The target is a four-helix bundle protein from the Bacteroidota/Chlorobiota group, possibly one domain of a longer chain. Its site is a mostly helical surface, mixing aromatic and aliphatic side chains with polar and charged ones. The binder is a 73-residue minibinder with three helices.

Target sequence: MRDFKKFTVWQLSHQLVLKIYQVTKTFPKEEMFGLVSQIRRSFASISYNISEGAGRSSDKEFANFLNIALGSSNEAENQLLLAKDLEYLNQEDFEILHQELVIVKKQLVAFRNTLTK

Starting binder: SRRERRQRRLDRLERAMDRAGTRYYLVMARALRAGGETELTVAALQENFTPEVRRAFDAFPRAMRRFFRAERE

Predicted complex (target, then binder):
């Protein structure tokens, strides 16, 4: 059984989830059931699908979960851009979160490719 | 209706996930601050994994699992 906690991609995605909970605390109250819930869900989905896939016995199944995680990472990127354009995130916070998300996306692709050859 | 009952269940599970995630962030932030850490990094997390942090960490993935599995149904 794979220990997902040792995967760098999971560690970075987990770190990002915590940072998202931190920064969204200051978003407008009217967004709590809109953008806040959506962005928290998309970032949580990344780490969840990495861990769920790691519990599967086949590389094909694992790769399928990494595809889902990658889709969630694209949704998360769109939501970060929106939060920046709506001025809920300042430029510095956006750049840090976005850069880290791009690293996670690249690692998801690379990891998936090792499973599908 | 069945669709409405399913949506209410999904809403409850999503709120539970959000509460668990919020609690985990707050517990972790407190532990990191007490340990002298200022950033949410994996190294800092590993170094400050107190029993309280572990309990919150265990609860958050469980809440995620319940929500995401239900959403898939």
């Amino acid at each position: 059984m794979r220990d997902f906690k040792k995967f760098t991609v999971w560690q970075l995605s987990h770190q990002l989830v915590l940072k998202i909970y931190q920064v969204t605390k200051t978003f407008p109250k009217e967004e709590m059931f809109g953008l806040v819930s959506q962005i928290r869900r998309s970032f949580a989905s990344i780490s969840y699908n990495i861990s769920e896939g790691a519990g599967r016995s086949s590389d094909k199944e694992f790769a399928n979960f990494l595809n889902i995680a990658l889709g969630s990472s694209n949704e998360a990127e769109n939501q970060l851009l929106l939060a920046k354009d709506l001025e809920y995130l300042n430029q510095e916070d956006f750049e840090i979160l976005h850069q880290e998300l791009v690293i996670v996306k690249k690692q998801l692709v690379a990891f998936r490719n090792t499973l599908t050859k | 209706s069945r669709r409405e009952r399913r949506q209410r269940r999904l809403d409850r599970l999503e709120r539970a996930m959000d509460r668990a995630g919020t609690r985990y962030y707050l517990v972790m932030a407190r532990a990191l601050r007490a340990g002298g850490e200022t950033e949410l990094t994996v190294a800092a997390l590993q170094e400050n994994f107190t029993p309280e942090v572990r309990r919150a960490f265990d609860a958050f993935p469980r809440a995620m699992r319940r929500f995401f599995r239900a959403e898939r149904e």

All structures and binding outcomes here are computed, and none comes from an experiment. A script chooses the mutations, and each mutant is built on and compared with the best design so far, called the template. Mutated positions always belong to the binder.

## Mutant 1

In p.Phe68Leu + p.Arg69His, both positions lie in helix 3. Phe68 rests against target Arg41, Ala44, Ser45 and Tyr48, and Arg69 forms a salt bridge with target Glu52.

Predicted affinity, with the template as reference, decreases sharply. No reliable bound arrangement emerges. Leucine covers less surface and histidine is mostly uncharged, so either could be responsible.

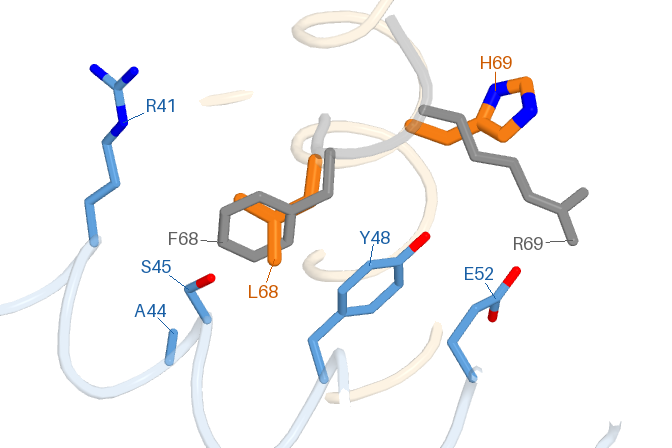
Close-up of p.Phe68Leu + p.Arg69His, with old side chains gray, new ones orange, and target Arg41, Ala44, Ser45, Tyr48 and Glu52 blue. The close-ups each come from a single predicted structure, whose polar contacts are dashed; the discussion ignores those that don't recur across predictions.

## Mutant 2

Next is p.Asp18Glu + p.Tyr25Trp + p.Met64Leu. In helix 1, Asp18 pairs with target Arg40, while Tyr25 lies along target Tyr21, Gln22 and Lys25. Met64, in helix 3, contacts target Ala44 and Tyr48.

The model expects binding to fall steeply. The binder's placement becomes uncertain. Each swap keeps its chemical class, which suggests that shape matters somewhere among these positions.

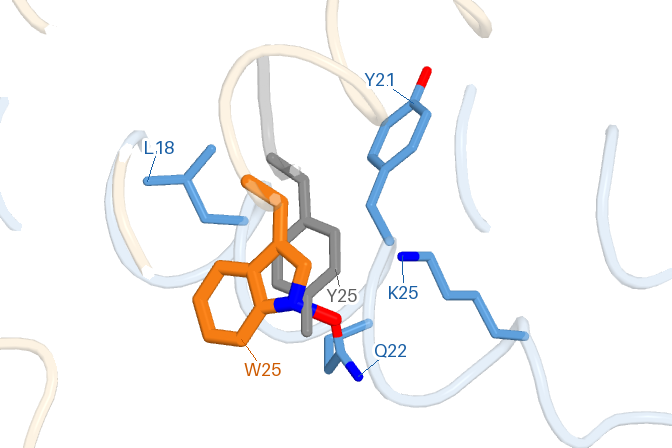
p.Tyr25Trp with target Leu18, Tyr21, Gln22 and Lys25.

## Mutant 3

Logged p.Asp18Ala + p.Leu45Gln + p.Arg69Met. Asp18 and Arg69 bridge to target Arg40 and Glu52, respectively, and Leu45, in helix 2, meets target Leu18.

Predicted affinity for the target: much worsened. There is no dependable complex to inspect. Removing two charges while making a hydrophobic contact polar offers several possible causes.

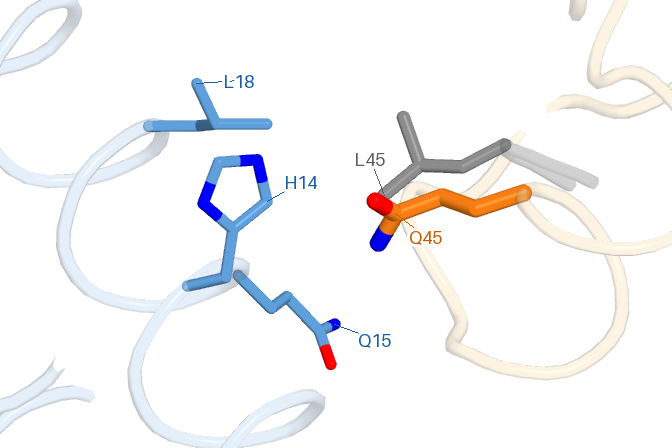
p.Leu45Gln with target His14, Gln15 and Leu18.

## Mutant 4

Consider p.Tyr25Trp + p.Met64Gln. Tyr25 covers target Tyr21, Gln22 and Lys25, and Met64 sits against target Ala44 and Tyr48.

The pair greatly hurts predicted binding. Trp25 reaches target Leu18 and hydrogen-bonds to Gln22, but leaves Tyr21. Gln64 trades its packing for hydrogen bonds to target Ser47 and the Ala44 backbone, and binder Leu45 loses its contact. The new polar bonds apparently fail to repay the lost packing.

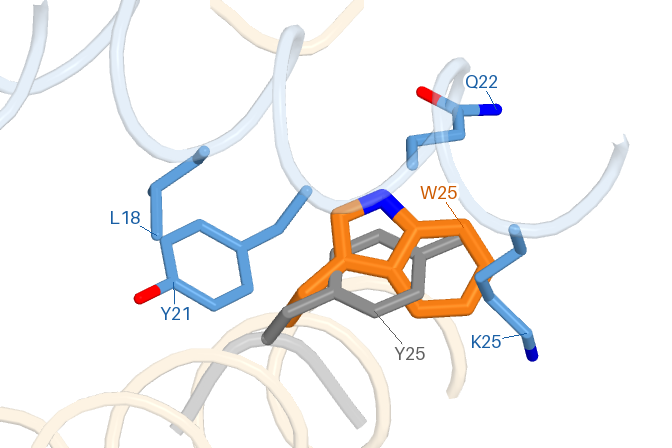
p.Tyr25Trp beside target Leu18, Tyr21, Gln22 and Lys25.

## Mutant 5

The mutation p.Ala29Arg replaces a helix 1 alanine that has no consistent contact with the target.

For this variant, computed affinity improves greatly, and it becomes the template. Arg29 only grazes target Gln22, but binder Tyr25 now reaches target Leu18, and binder Val42 and Leu45 settle against target Gln15. The benefit may be indirect, through better seating of the surrounding interface.

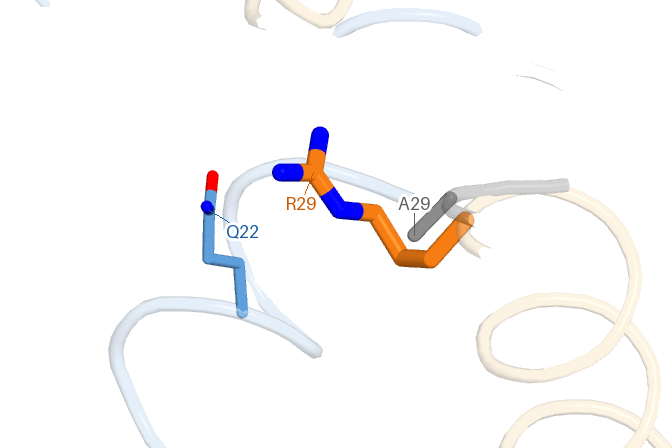
p.Ala29Arg with target Gln22.

## Mutant 6

In p.Met28Val, the helix 1 methionine being replaced just brushes target Leu18.

Judged against the template, it confers essentially no change in predicted binding. Val28 sits more firmly on target Leu18 and binder Phe57 gains target Lys5, while binder Tyr25 and Leu45 lose their newly acquired contacts. These shifts may cancel, and the template keeps Met28.

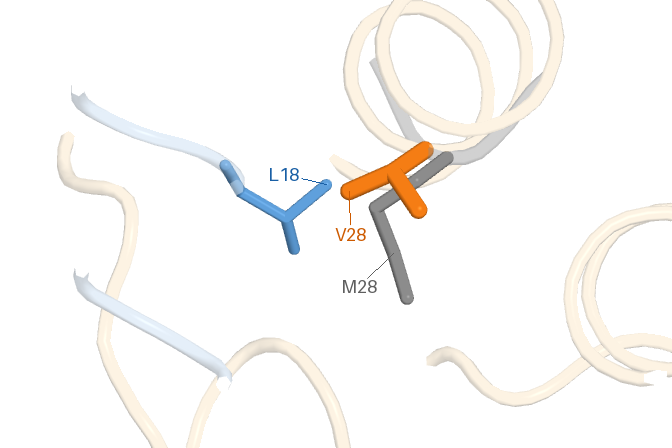
p.Met28Val with target Leu18.

## Mutant 7

Both mutations of p.Leu45Gln + p.Gln46Met fall in helix 2. Leu45 lies against target Gln15 and Leu18, and Gln46 skims target Gln11.

Modelled affinity decreases sharply from the template's, and the model cannot place the binder with confidence. This is the second large loss involving Gln45. A polar amide plausibly suits target Leu18 poorly, although neither mutant isolates it.

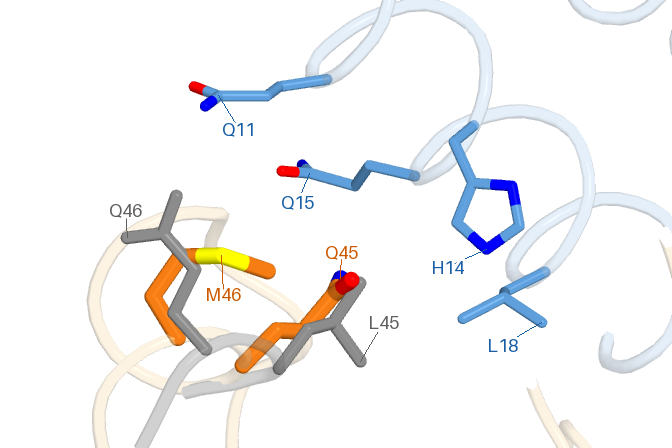
p.Leu45Gln + p.Gln46Met with target Gln11, His14, Gln15 and Leu18.

## Mutant 8

Next is p.Tyr25Asn + p.Leu40Tyr + p.Arg72Ala. Tyr25 spans target Leu18, Tyr21, Gln22 and Lys25. Leu40, in a loop, contacts target Leu18, Lys19 and Gln22, while Arg72, in helix 3, grazes target Ile68.

The model expects binding to fall a long way. Asn25 hydrogen-bonds to the target Leu18 backbone but gives up Lys25, Tyr40 loses target Gln22, and Ala72 makes no lasting contact. Binder Val42 and Leu45 also stop packing against target Gln15. Thinner coverage of this patch is a likely cause.

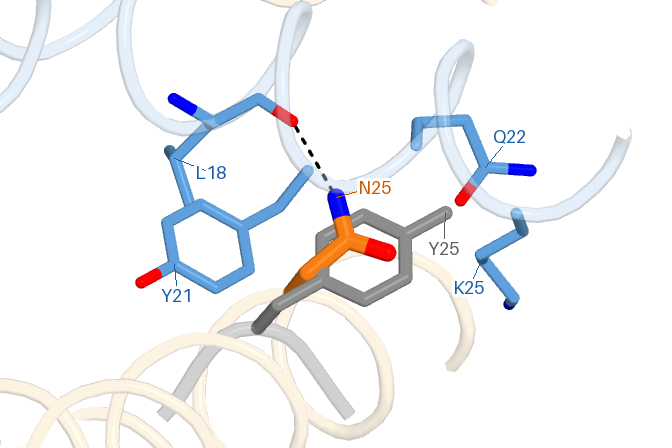
p.Tyr25Asn with target Leu18, Tyr21, Gln22 and Lys25.

## Mutant 9

Logged p.Asp18Glu, this time alone. Asp18 hydrogen-bonds to target Tyr21 and forms a salt bridge with target Arg40.

Predicted affinity for the target: about maintained. The longer Glu18 exchanges both partners for a hydrogen bond and packing with target Ser37. Either acid seems acceptable, so the Arg40 bridge itself appears replaceable. The template keeps Asp18.

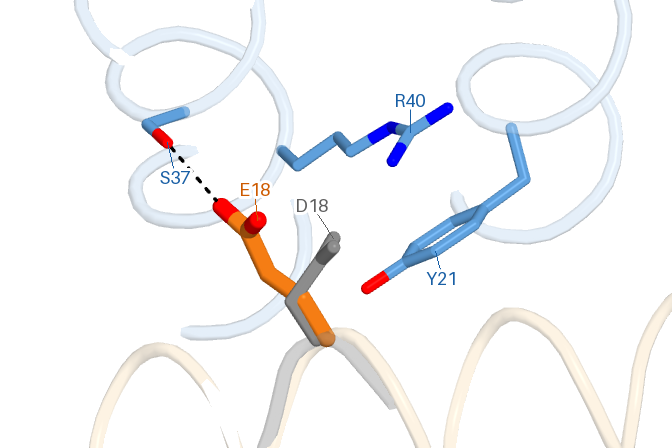
p.Asp18Glu with target Tyr21, Ser37 and Arg40.

## Mutant 10

Take p.Asp18Lys + p.Glu71Met. Asp18 engages target Tyr21 and Arg40, and Glu71, in helix 3, lightly touches target Arg41.

The combination badly hurts predicted binding and leaves no trustworthy complex. Two acids disappear and a positive charge arrives near the target's arginines, so unfavorable electrostatics is a reasonable inference.

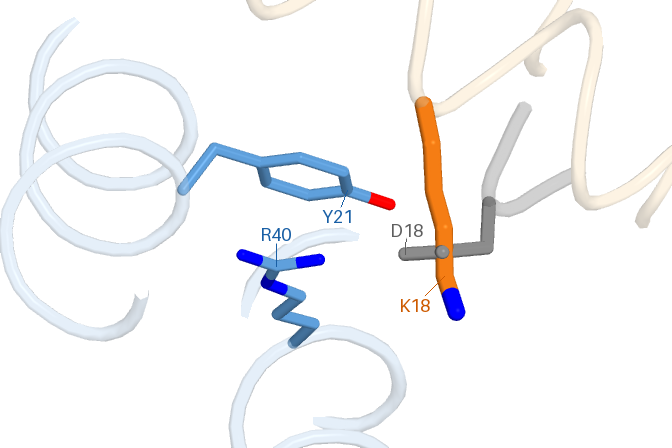
p.Asp18Lys with target Tyr21 and Arg40.

## Mutant 11

In p.Tyr24Phe + p.Leu26Phe + p.Glu71Asp, the first two positions lie in helix 1. Tyr24 hydrogen-bonds to target His14 and rests against it and Leu18. Leu26 and Glu71 only brush target Lys25 and Arg41, respectively.

For this variant, computed affinity declines steeply, and the binding arrangement is unresolved. Phenylalanine lacks the hydroxyl that bonds to target His14, which makes position 24 a suspect, though the other mutations may contribute.

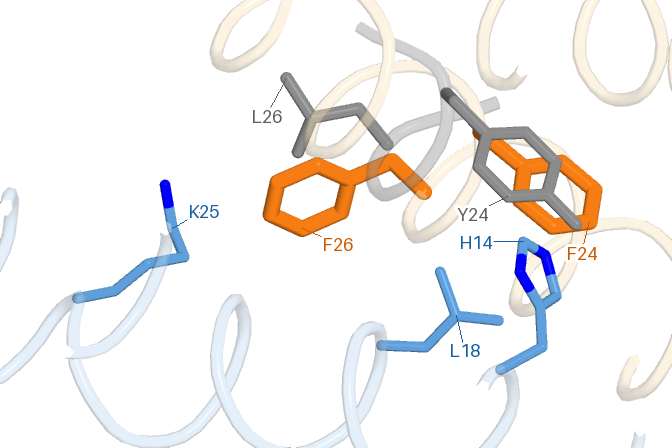
p.Tyr24Phe + p.Leu26Phe with target His14, Leu18 and Lys25.

## Mutant 12

Next is p.Gln46Met + p.Phe57Met + p.Phe68Gln. Gln46 grazes target Gln11. In helix 3, Phe57 meets target Trp10 and His14, and Phe68 covers target Arg41, Ala44, Ser45 and Tyr48.

Against the template, this confers greatly diminished predicted binding. Met46 contacts target Trp10 and Gln11, Met57 trades target His14 for Phe4, and Gln68 holds no regular contact. Binder Asp18 also leaves its partners for target Ser37. Removing two aromatic rings probably lets the interface slip.

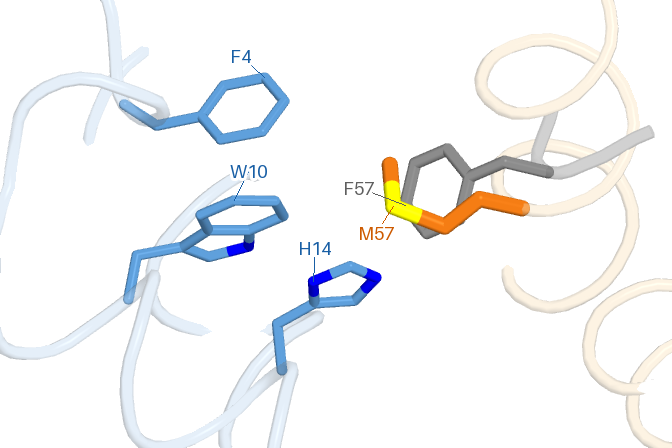
p.Phe57Met with target Phe4, Trp10 and His14, the old binder laid onto the new pose.

## Mutant 13

The mutant p.Glu14Phe + p.Leu45Ile + p.Phe67Tyr alters every helix. Glu14 now only skims target Ser37 and Arg41, Leu45 contacts target Gln15 and Leu18, and Phe67 leans on target Arg41.

Predicted affinity increases relative to the template, and all three mutations carry forward. Phe14 lies against target Ser37 and Arg41, while Ile45 and Tyr67 keep their predecessors' partners. Aromatic rings pack well along arginine side chains, but the gain cannot be assigned to one mutation.

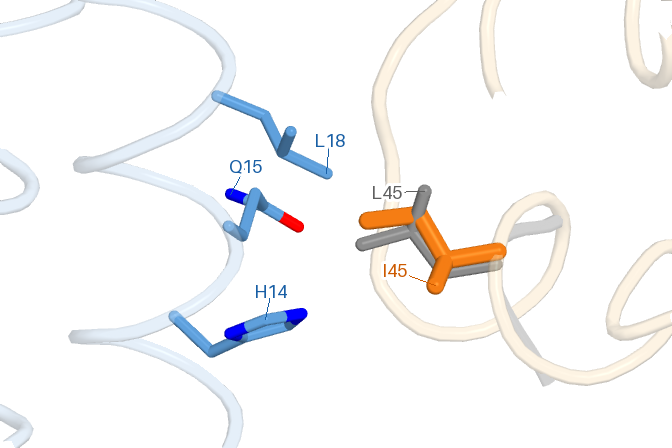
p.Leu45Ile with target His14, Gln15 and Leu18.

## Mutant 14

Both mutations of p.Asp18Pro + p.Met28Leu sit in helix 1. Asp18 bonds to target Tyr21 and Arg40, and Met28 lightly touches target Leu18.

The model expects binding to fall sharply and finds no convincing placement. Proline removes the acid and tends to break helices, making it the likelier cause, especially as position 28 tolerates valine.

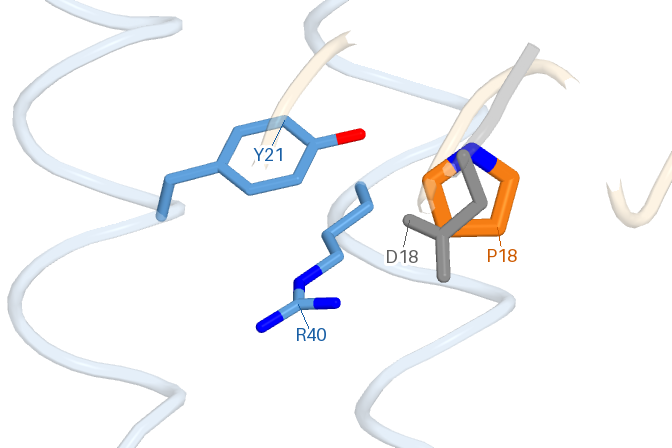
p.Asp18Pro with target Tyr21 and Arg40, the variant laid onto the earlier design's pose.

## Mutant 15

Logged p.Arg3Glu + p.Ala43Pro + p.Met64Gln. Arg3, in helix 1, and Ala43, in helix 2, have no persistent target contacts. Met64 rests on target Ala44 and Tyr48.

Predicted affinity for the target: worsened. Glu3 and Pro43 stay out of the interface, and Gln64 again swaps packing for a hydrogen bond to the target Ala44 backbone. Binder Arg69 no longer crowds the like-charged target Arg56, but lost packing or a proline-strained helix may outweigh that relief.

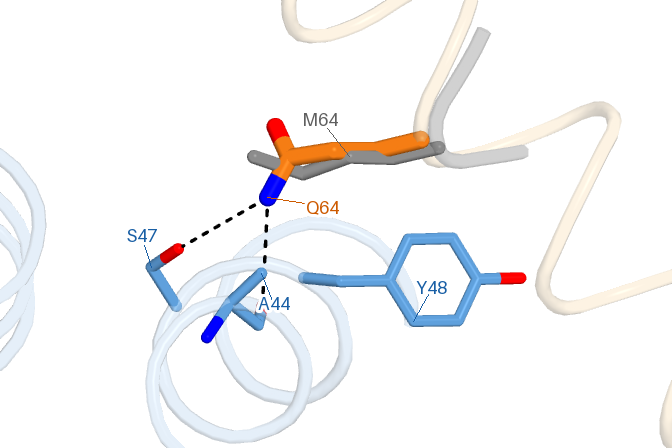
p.Met64Gln with target Ala44, Ser47 and Tyr48.

## Mutant 16

Consider p.Arg29Gly + p.Glu71Trp. Arg29 brushes target Gln22, and in this template Glu71 forms a salt bridge with target Arg41.

The pair severely hurts predicted binding. Gly29 has no lasting contact, and Trp71 only grazes target Arg41. The loss could come from the broken bridge, from removing the helpful arginine, or from glycine loosening helix 1.

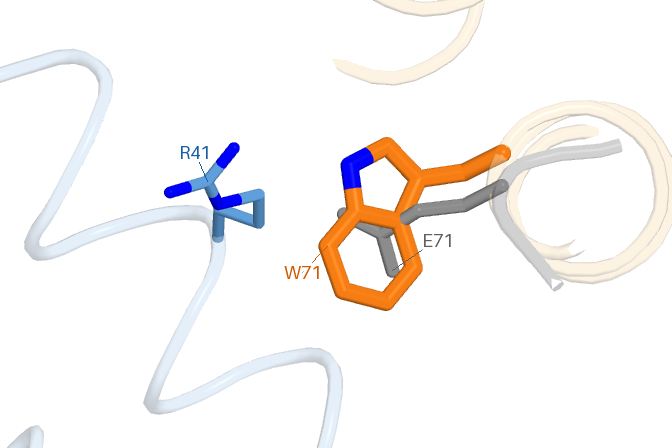
p.Glu71Trp with target Arg41.

## Mutant 17

The mutant p.Thr38Ser + p.Pro61Ala changes a loop residue and a helix 3 residue, neither in regular contact with the target.

For this variant, computed affinity improves, and it becomes the template. Ser38 and Ala61 also stay clear of the target, so contacts do not explain the result. Replacing proline may steady helix 3, but that is untested alone.

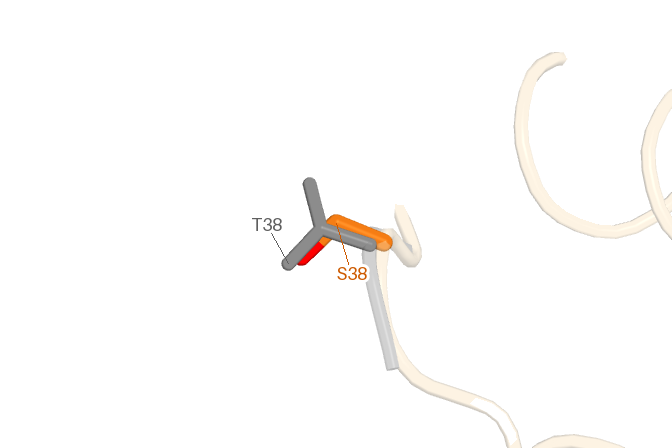
p.Thr38Ser, with no target residue close enough to be drawn.

## Mutant 18

In p.Phe14Trp + p.Arg65Tyr, Phe14 starts against target Ser37 and Arg41, and Arg65, in helix 3, against target Tyr48.

Judged against the template, the pair confers little change in predicted binding. Trp14 adds target Arg40 and Tyr65 keeps target Tyr48, but binder Arg69 loses its bridge to target Glu52. Gain and loss may balance, and neither mutation is kept.

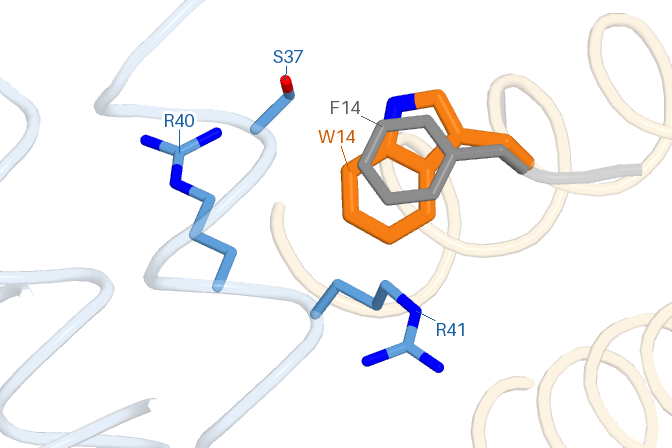
p.Phe14Trp with target Ser37, Arg40 and Arg41.

## The resulting design

The overall best is mutant 17, carrying p.Glu14Phe + p.Ala29Arg + p.Thr38Ser + p.Leu45Ile + p.Pro61Ala + p.Phe67Tyr. It is predicted to bind far better than the start, with a confidently modelled interface.

Final binder: SRRERRQRRLDRLFRAMDRAGTRYYLVMRRALRAGGESELTVAAIQENFTPEVRRAFDAFARAMRRYFRAERE

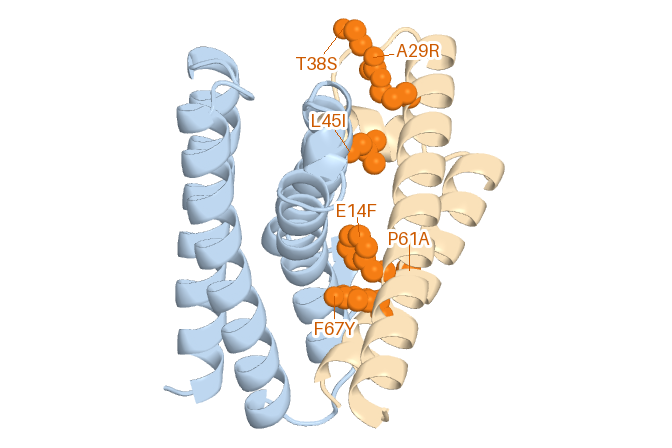
The whole final complex, with the target pale blue, the binder pale orange, and side chains that differ from the start as orange spheres.

## What the target wants

Around target His14, Gln15 and Leu18, the predictions favor tyrosines at binder positions 24 and 25 and aliphatic side chains at 40, 42 and 45. Arginine at 29, the only individually demonstrated gain in predicted binding, appears to help seat this patch. Binder Phe57 and Phe60 cover target Trp10 and Val17, respectively.

Across target Arg41, Ala44 and Tyr48, the predictions favor aromatic rings at binder positions 14, 67 and 68, with methionine at 64. They also favor complementary charges: an acid at binder 18 near target Arg40, Glu71 facing target Arg41, and perhaps Arg69 facing target Glu52.

The predictions argue against polar replacements at binder positions 25, 45, 64 and 68, removing the acids at 18 and 71, and placing proline or glycine within helices. Most of these lessons come from combined mutations, so they are firmer as a pattern than at any single position.